Biochemist: The target is a Roadblock/LAMTOR2 domain-containing protein from the Terrabacteria group, and the binder is a 94-residue minibinder.
Target sequence: MQTVDTATAGGLRGILDGLLRIDGVTAAMVVGRDGFVIEAVSADGIDGDSVGAIAASSLGTSEEMGTELHLGQLGSVLIEFDQGPVAVSPAGPDAVLAVVGNQNVNLGRLRIEMRKIRTAVANQL
Starting binder sequence: GKKVYVGVSFRDADSKSKKEKKRLRRVASLFRIQLRRNLLKLPYEKKSKNIYSAELEIKTDGESFVFVITKDAKKGTYSATSKNPDVDVDLRVQ

Modelled complex:
């Protein structure tokens, strides 16, 4: 029997909780390419399900743009709103990592930390 | 590669809470991902002539969902069921 376990300690939730410890990060989630949220954490009770499908679609559309322009593999998407950013990146071929920040988040640090963990996220799936 | 369609639902969705339905959607996404990655590599055991099966467990928040994937080697087809009697599974492989 083969088992996939997303329990909190050492699993997807633990990885996402690590992102919440970054100053200014308010939510983080792993979303299937089908648009359904696999795991989500938030500091302020934001429901990741309402955003997950949009984040997955945005990544897919951005990947199509890169293909059309012959720019190769997508690294990430950063969307800056007045009240903070949303960062989205691939997490292997089947999932999407999305992180929501407020106005205090350091974008450079966020990009580095997401890059460090995206492989770990893919390996947990 | 093979295209994998997976549908997972409660047999009686009206009797289930919003939290239970959300959990099943999460389980379904994980199951779909695992099948797309590993369908051919699962630990199949021969059950009869031309029939092989493997079990795949998805654990989340201490709850376990066990799926049985059946390969019909003569027809070249796959199907799946859930060990949870409340859960229906539809697996199509192309």
């Amino acid at each position: 029997m083969q088992t996939v376990d997303t329990a909190t300690a050492g699993g997807l939730r633990g990885i996402l909780d690590g992102l919440l410890r970054i100053d200014g990060v308010t939510a983080a989630m792993v979303v299937g390419r089908d648009g359904f949220v696999i795991e989500a954490v938030s500091a302020d009770g934001i429901d990741g399900d309402s955003v997950g499908a949009i984040a997955a679609s945005s990544l897919g559309t951005s990947e199509e743009m890169g293909t059309e322009l012959h720019l190769g593999q997508l690294g990430s998407v950063l969307i800056e709103f007045d009240q903070g950013p949303v960062a989205v990146s691939p997490a292997g071929p089947d999932a999407v990592l999305a992180v929501v920040g407020n106005q205090n988040v350091n974008l450079g640090r966020l990009r580095i930390e997401m890059r460090k963990i995206r492989t770990a996220v893919a390996n947990q799936l | 590669g093979k295209k994998v369609y997976v549908g997972v639902s409660f047999r009686d969705a009206d009797s289930k809470s919003k939290k239970e339905k959300k959990r099943l959607r999460r389980v379904a996404s994980l199951f779909r991902i695992q099948l797309r990655r590993n369908l051919l590599k699962l630990p199949y055991e021969k059950k009869s002539k031309n029939i092989y099966s493997a079990e795949l467990e998805i654990k989340t928040d201490g709850e376990s969902f066990v799926f049985v994937i059946t390969k019909d080697a003569k027809k070249g087809t796959y199907s799946a069921t859930s060990k949870n009697p409340d859960v229906d599974v539809d697996l199509r492989v192309q």
All the structures and binding outcomes discussed here are computed predictions, not laboratory measurements. The first trial is R37->E, on the binder's helix 1. What does R37 do beforehand?

Structural biologist: Its side chain hydrogen-bonds to the backbone of the target's A122 and L125. The replacement is predicted to bind more weakly than the starting design, which stays the baseline. The model finds no reliable placement for E37, so its new contacts can't be read. Reversing the charge probably costs the binder what the arginine supplies here.

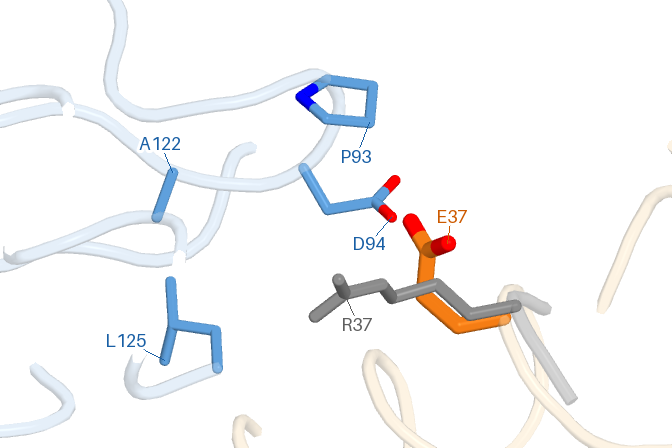
Close-up of R37->E, with the old side chain in gray, the new one in orange and the target's P93, D94, A122 and L125 in blue. These views use one predicted model apiece and draw its polar contacts as dashes; only those that persist from model to model count as bonds in the text.

Biochemist: Next is Q34->M, also on helix 1. What does the glutamine touch?

Structural biologist: Q34 lies against the target's V4, and its side chain hydrogen-bonds to the backbone of L125. With methionine there, the design is expected to lose affinity, so the baseline is unchanged. M34 has no dependable modelled position. A likely reason is polarity: methionine can still offer a greasy surface to V4, but it is a poor substitute for an amide in hydrogen bonding.

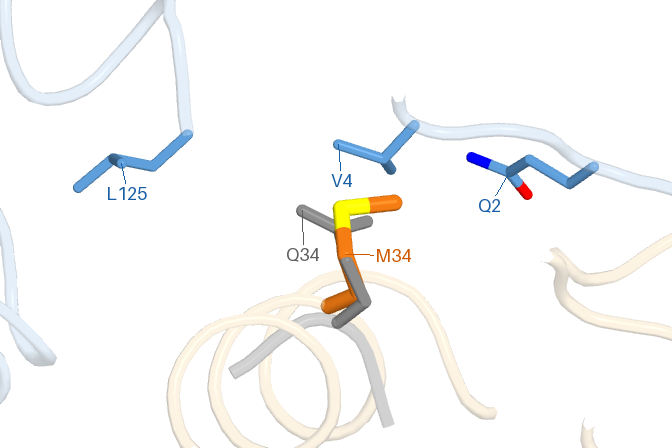
Close-up of Q34->M with the target's Q2, V4 and L125.

Biochemist: The third trial joins two replacements, I33->L/E57->K. Where are they, and what do the old residues do?

Structural biologist: I33 is on helix 1, against the target's D94. E57 is on strand 3, beside the target's M1 and T3. It pairs backbone to backbone with Q2 and V4, and also hydrogen-bonds to T3.

Biochemist: And the outcome?

Structural biologist: The pair is predicted to impair binding, and the baseline stands. Neither new side chain is placed with confidence. Lysine reverses the charge at 57, while leucine only changes the shape at 33, so position 57 may matter more, but this trial can't separate them.

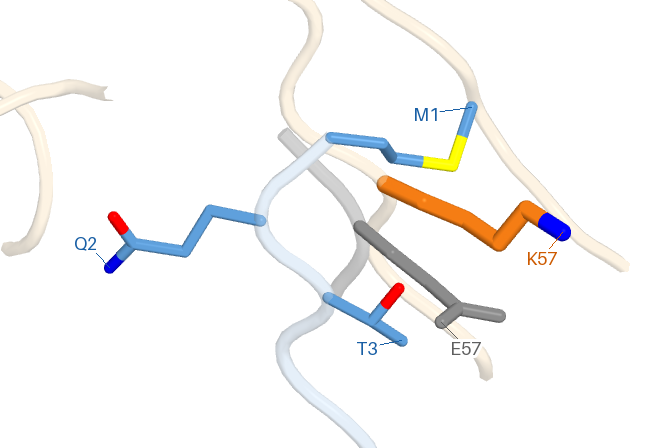
Close-up of E57->K with the target's M1, Q2 and T3.

Biochemist: Now K59->R/D88->E. Both keep the charge of the residue they replace.

Structural biologist: K59, on strand 3, rests on the target's T3 and D5 and pairs through its backbone with V4 and T6. D88, on strand 6, has no lasting contact with the target. The double replacement is predicted to bind much more tightly, and it becomes the baseline, carrying R59 and E88 forward.

Biochemist: What changes at the interface?

Structural biologist: R59 keeps the backbone pairing and forms a salt bridge with D5. E88 still has no steady contact. Elsewhere, R26 now meets A9, L30 reaches A7 and Q34 hydrogen-bonds to T6, while K22 lets go of D49. The new salt bridge makes R59 the likelier source of the gain, though the two replacements are not tested apart.

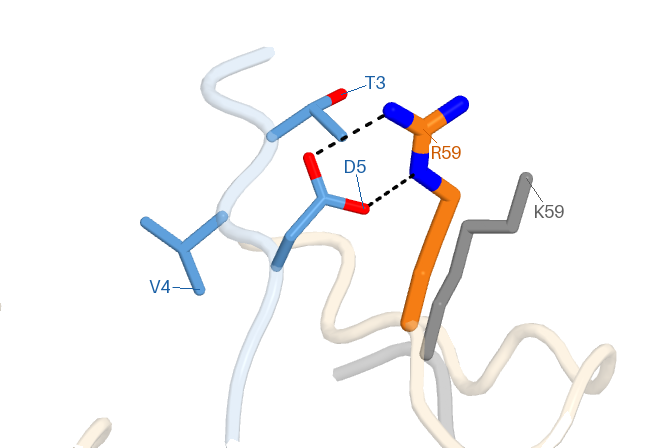
Close-up of K59->R, the old binder laid onto the new pose, with the target's T3, V4 and D5.

Biochemist: On that baseline comes R32->F/E57->L. What is given up?

Structural biologist: R32, on helix 1, makes a salt bridge with the target's D34 and lies against F36. E57 has the same contacts as before, with M1, Q2, T3 and V4. The pair is predicted to bind far more weakly, so the baseline holds. Neither new side chain has a trustworthy position. Phenylalanine might suit F36 but cannot pair with the charge on D34, and leucine cannot replace the side-chain hydrogen bonding of E57. How much each contributes is unknown.

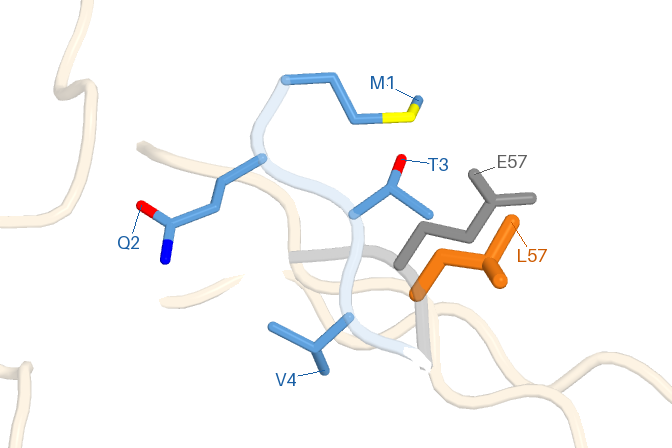
Close-up of E57->L, the variant laid onto the earlier design's pose, with the target's M1, Q2, T3 and V4.

Biochemist: The next trial is R26->Y/R59->H, one replacement on helix 1 and one on strand 3.

Structural biologist: R26 sits against the target's A9 and I38, and R59 holds its salt bridge with D5. Together the replacements are expected to reduce affinity severely, and they are not kept. The model is unsure where either new residue goes. Tyrosine carries no positive charge and histidine is mostly neutral near physiological pH, so a loss of charge is a plausible shared cause.

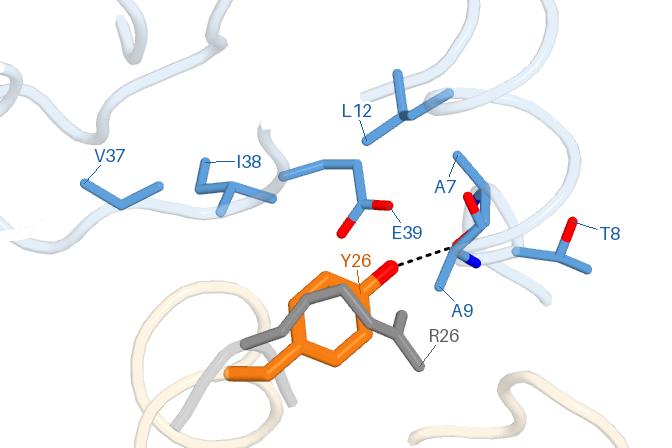
Close-up of R26->Y with the target's A7, T8, A9, L12, V37, I38 and E39.

Biochemist: Then S29->M/D61->H. S29 is on helix 1 and D61 in a loop. What are they doing?

Structural biologist: S29 makes only slight contact with the target's F36 and I38. D61 rests on T8, and its side chain hydrogen-bonds to the backbone of A9. This pair is predicted to impair binding greatly, leaving the baseline as it was. No confident contacts emerge for M29 or H61. Methionine is much bulkier than serine and may not fit, but the change at 61 could be equally to blame.

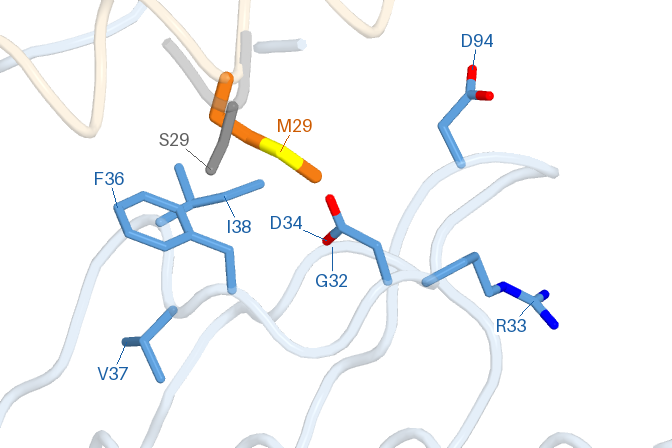
Close-up of S29->M with the target's G32, R33, D34, F36, V37, I38 and D94.

Biochemist: D61 comes up again in R59->K/D61->I. Does the lysine hold on to D5?

Structural biologist: It doesn't. The pair is predicted to bind far more weakly, and the baseline stays. The whole pose shifts: K59 has no lasting target contact, and I61 just grazes T3. K22 returns to D49 and R26 bonds with E39 and the backbone of I38, but L30 loses T6 and A7. Isoleucine's side chain cannot hydrogen-bond to A9 as aspartate does, which may contribute.

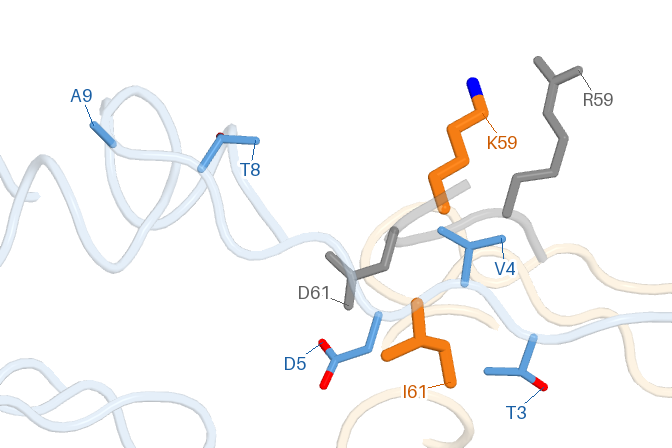
Close-up of R59->K and D61->I with the target's T3, V4, D5, T8 and A9.

Biochemist: R59->M/D61->N takes the charge away from both positions. What follows?

Structural biologist: A large predicted loss of affinity, so this pair is dropped too. M59 keeps the backbone pairing with V4 and T6 and lies against D5, but the salt bridge is gone. N61 touches T8 and A9 only lightly. R26 leaves A9, L30 leaves A7, and Q34 loses its hydrogen bond to T6. The missing charge opposite D5 is a reasonable explanation, with the share of D61->N unresolved.

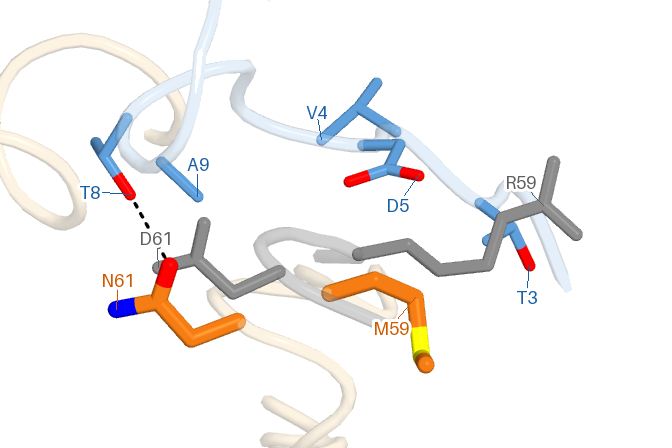
Close-up of R59->M and D61->N with the target's T3, V4, D5, T8 and A9.

Biochemist: A single replacement now, I33->V. The isoleucine sits against D94, and valine is only slightly smaller.

Structural biologist: Even so, it is predicted to bind more weakly, and the baseline keeps I33. V33 still rests on D94, and S29 even gains contacts, with I38 and the backbone of V37. The listed contacts therefore don't explain the loss. Valine's smaller size may leave the spot less well filled.

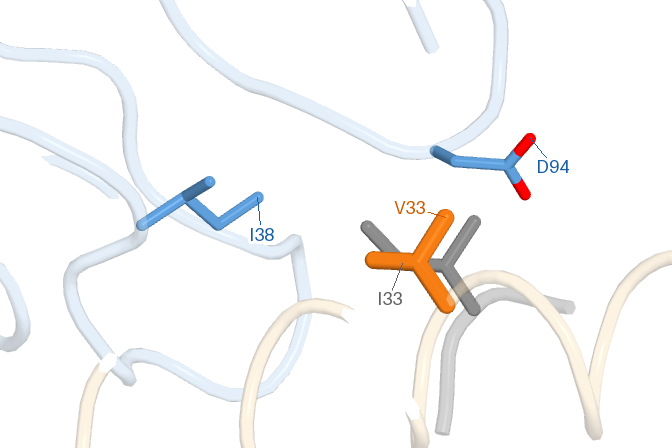
Close-up of I33->V with the target's I38 and D94.

Biochemist: R25->Y is also tried alone. What is R25's role on helix 1?

Structural biologist: It forms a salt bridge with the target's D49. Tyrosine there is predicted to impair binding badly, so R25 remains. The model offers no firm position for Y25. Tyrosine has no positive charge to set against D49, which probably accounts for much of the loss.

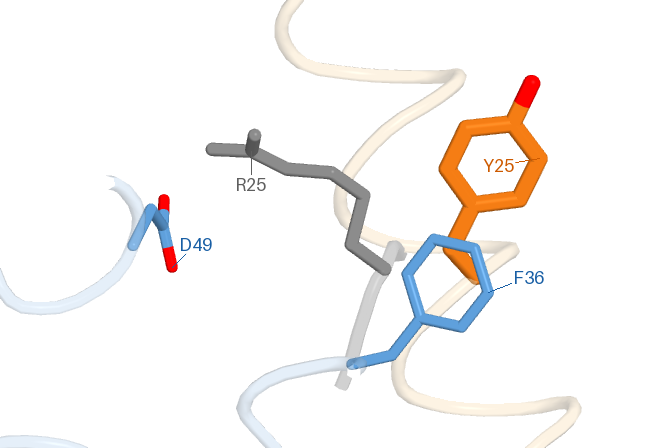
Close-up of R25->Y with the target's F36 and D49.

Biochemist: Lysine returns at 59 in I58->V/R59->K, this time beside a smaller strand residue. I58 lies against V4.

Structural biologist: The pair is expected to bind much more weakly, and the baseline is unchanged. V58 still meets V4, and K59 still touches T3 and D5 and keeps its backbone pairing with V4 and T6. What disappears is the salt bridge to D5, along with R26 on A9, L30 on A7 and D61 on T8. Lysine has the right charge but seems a less effective partner for D5 here, though I58->V may share the cost.

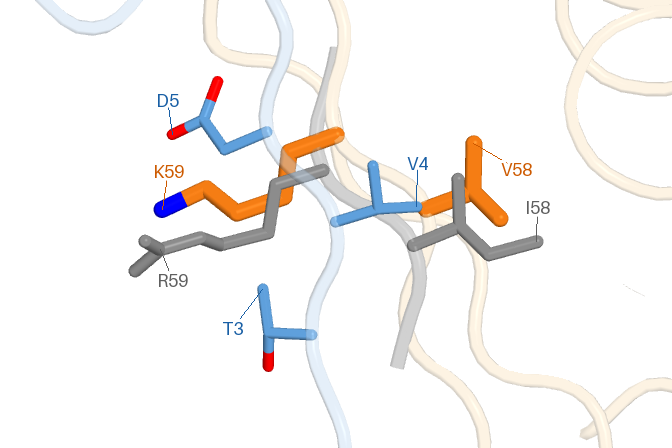
Close-up of R59->K and I58->V, the old binder laid onto the new pose, with the target's T3, V4 and D5.

Biochemist: R59->E changes position 59 and nothing else. What does that isolate?

Structural biologist: The effect of charge reversal opposite D5. It is predicted to weaken binding greatly, so R59 stays. E59 has no settled position in the model. Two acids facing each other should repel, which fits the result.

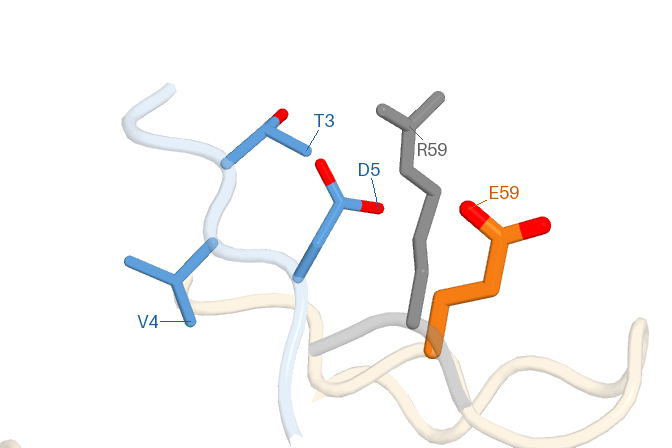
Close-up of R59->E, the variant laid onto the earlier design's pose, with the target's T3, V4 and D5.

Biochemist: The next trial is R25->F/Q34->R. Q34 now touches V4 and T6 and hydrogen-bonds to T6. Can arginine do as well?

Structural biologist: It finds partners: R34 lies on V4, and its side chain hydrogen-bonds to the backbone of D5 and L125. Yet the pair is predicted to bind far more weakly, and the baseline stands. F25 makes only faint contact with F36 and has no charge to offer D49. L30 also loses A7, and D61 loses T8. The lost charge at 25 is the simplest explanation, but Q34->R is not cleared.

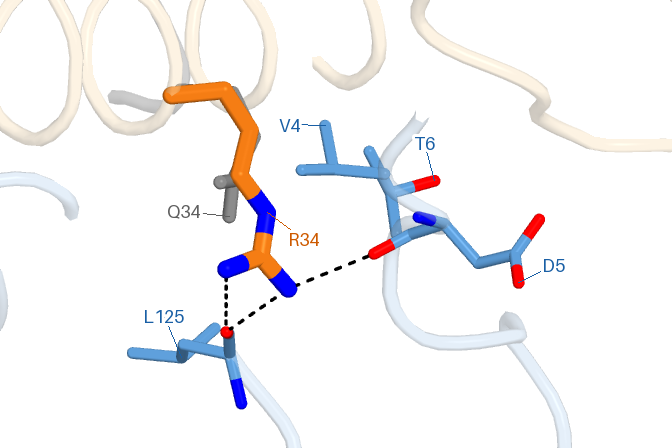
Close-up of Q34->R with the target's V4, D5, T6 and L125.

Biochemist: And K22->R/R37->I, both on helix 1?

Structural biologist: K22 has little contact with D49. R37 does more, with a salt bridge to D94 and a side-chain hydrogen bond to the backbone of L125. The pair is expected to reduce affinity sharply, so neither replacement is carried forward. The model places neither new side chain reliably. Isoleucine can form neither of R37's bonds, which makes it the likelier culprit, though the trial doesn't prove it.

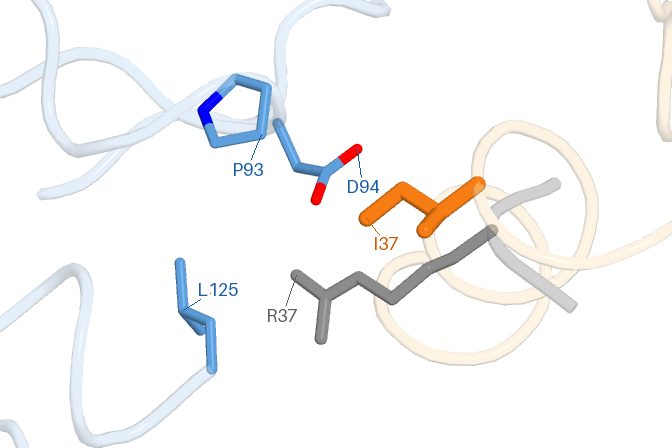
Close-up of R37->I, the variant laid onto the earlier design's pose, with the target's P93, D94 and L125.

Biochemist: Position 57 is revisited with E57->Q alone. The glutamate still touches M1 and T3, pairs with Q2 and V4, and hydrogen-bonds to T3. What does removing its charge do?

Structural biologist: It is predicted to improve binding, and Q57 joins the baseline. Q57 keeps every one of those contacts, so they don't explain the gain. Perhaps a neutral side chain simply suits this spot better, since an amide is about the same size and can still hydrogen-bond.

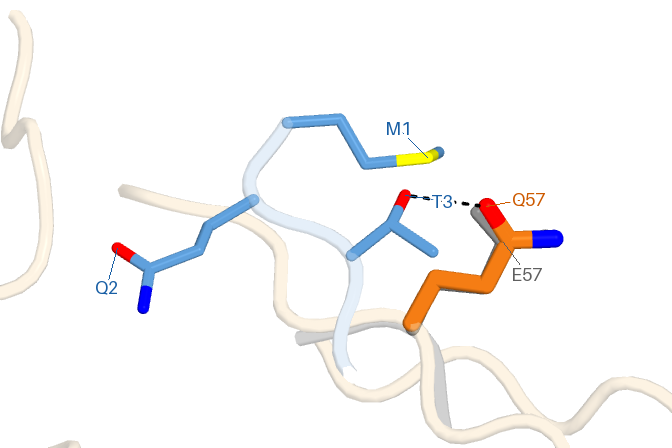
Close-up of E57->Q with the target's M1, Q2 and T3.

Biochemist: Which design is the overall best, then?

Structural biologist: This last one, with E57->Q, K59->R and D88->E relative to the start. It is predicted to bind much more tightly than the starting design.
Final binder sequence: GKKVYVGVSFRDADSKSKKEKKRLRRVASLFRIQLRRNLLKLPYEKKSKNIYSAELQIRTDGESFVFVITKDAKKGTYSATSKNPDVEVDLRVQ

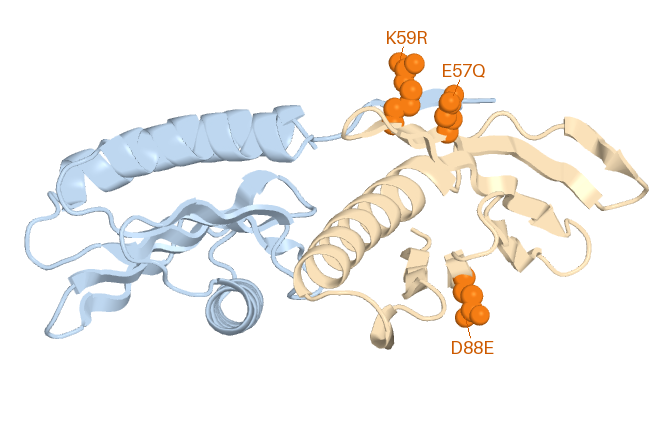
The whole final complex, target in pale blue and binder in pale orange, with the side chains that differ from the start (Q57, R59 and E88) as orange spheres.

Biochemist: What does this target want from a binder?

Structural biologist: The predictions favor two surfaces working together. Strand 3 of the binder pairs with the target's Q2 to T6 stretch, and helix 1 lies across T6, A7, A9, I38 and several acidic residues.

Biochemist: Which side chains does the strand need?

Structural biologist: Arginine at 59, facing D5. Glutamate there is clearly disfavored on its own, and lysine, histidine and methionine all appear in much weaker pairs. At 57, a neutral glutamine is favored over glutamate, while lysine and leucine appear only in losing pairs. I58 covers V4, and valine there is tested only alongside R59->K. In the loop, D61 is worth keeping for T8 and A9, though its replacements are never tested alone.

Biochemist: And the helix?

Structural biologist: Positive charge where the target is acidic: R25 toward D49 and R37 toward D94. Tyrosine at 25 and glutamate at 37 each lose on their own. R32 toward D34 and R26 near E39 fit the same pattern, but with evidence only from pairs. Q34 should stay polar and able to hydrogen-bond; methionine alone is worse, and arginine fails in company with R25->F. Isoleucine is preferred to valine at 33, and the small S29 is best left alone, with less certainty.

Biochemist: What should a designer avoid?

Structural biologist: Placing acids opposite the target's acids, trading the helix's arginines for aromatic or greasy residues, and assuming that a preserved contact means preserved affinity. I33->V keeps its contact with D94 and is still predicted to bind more weakly.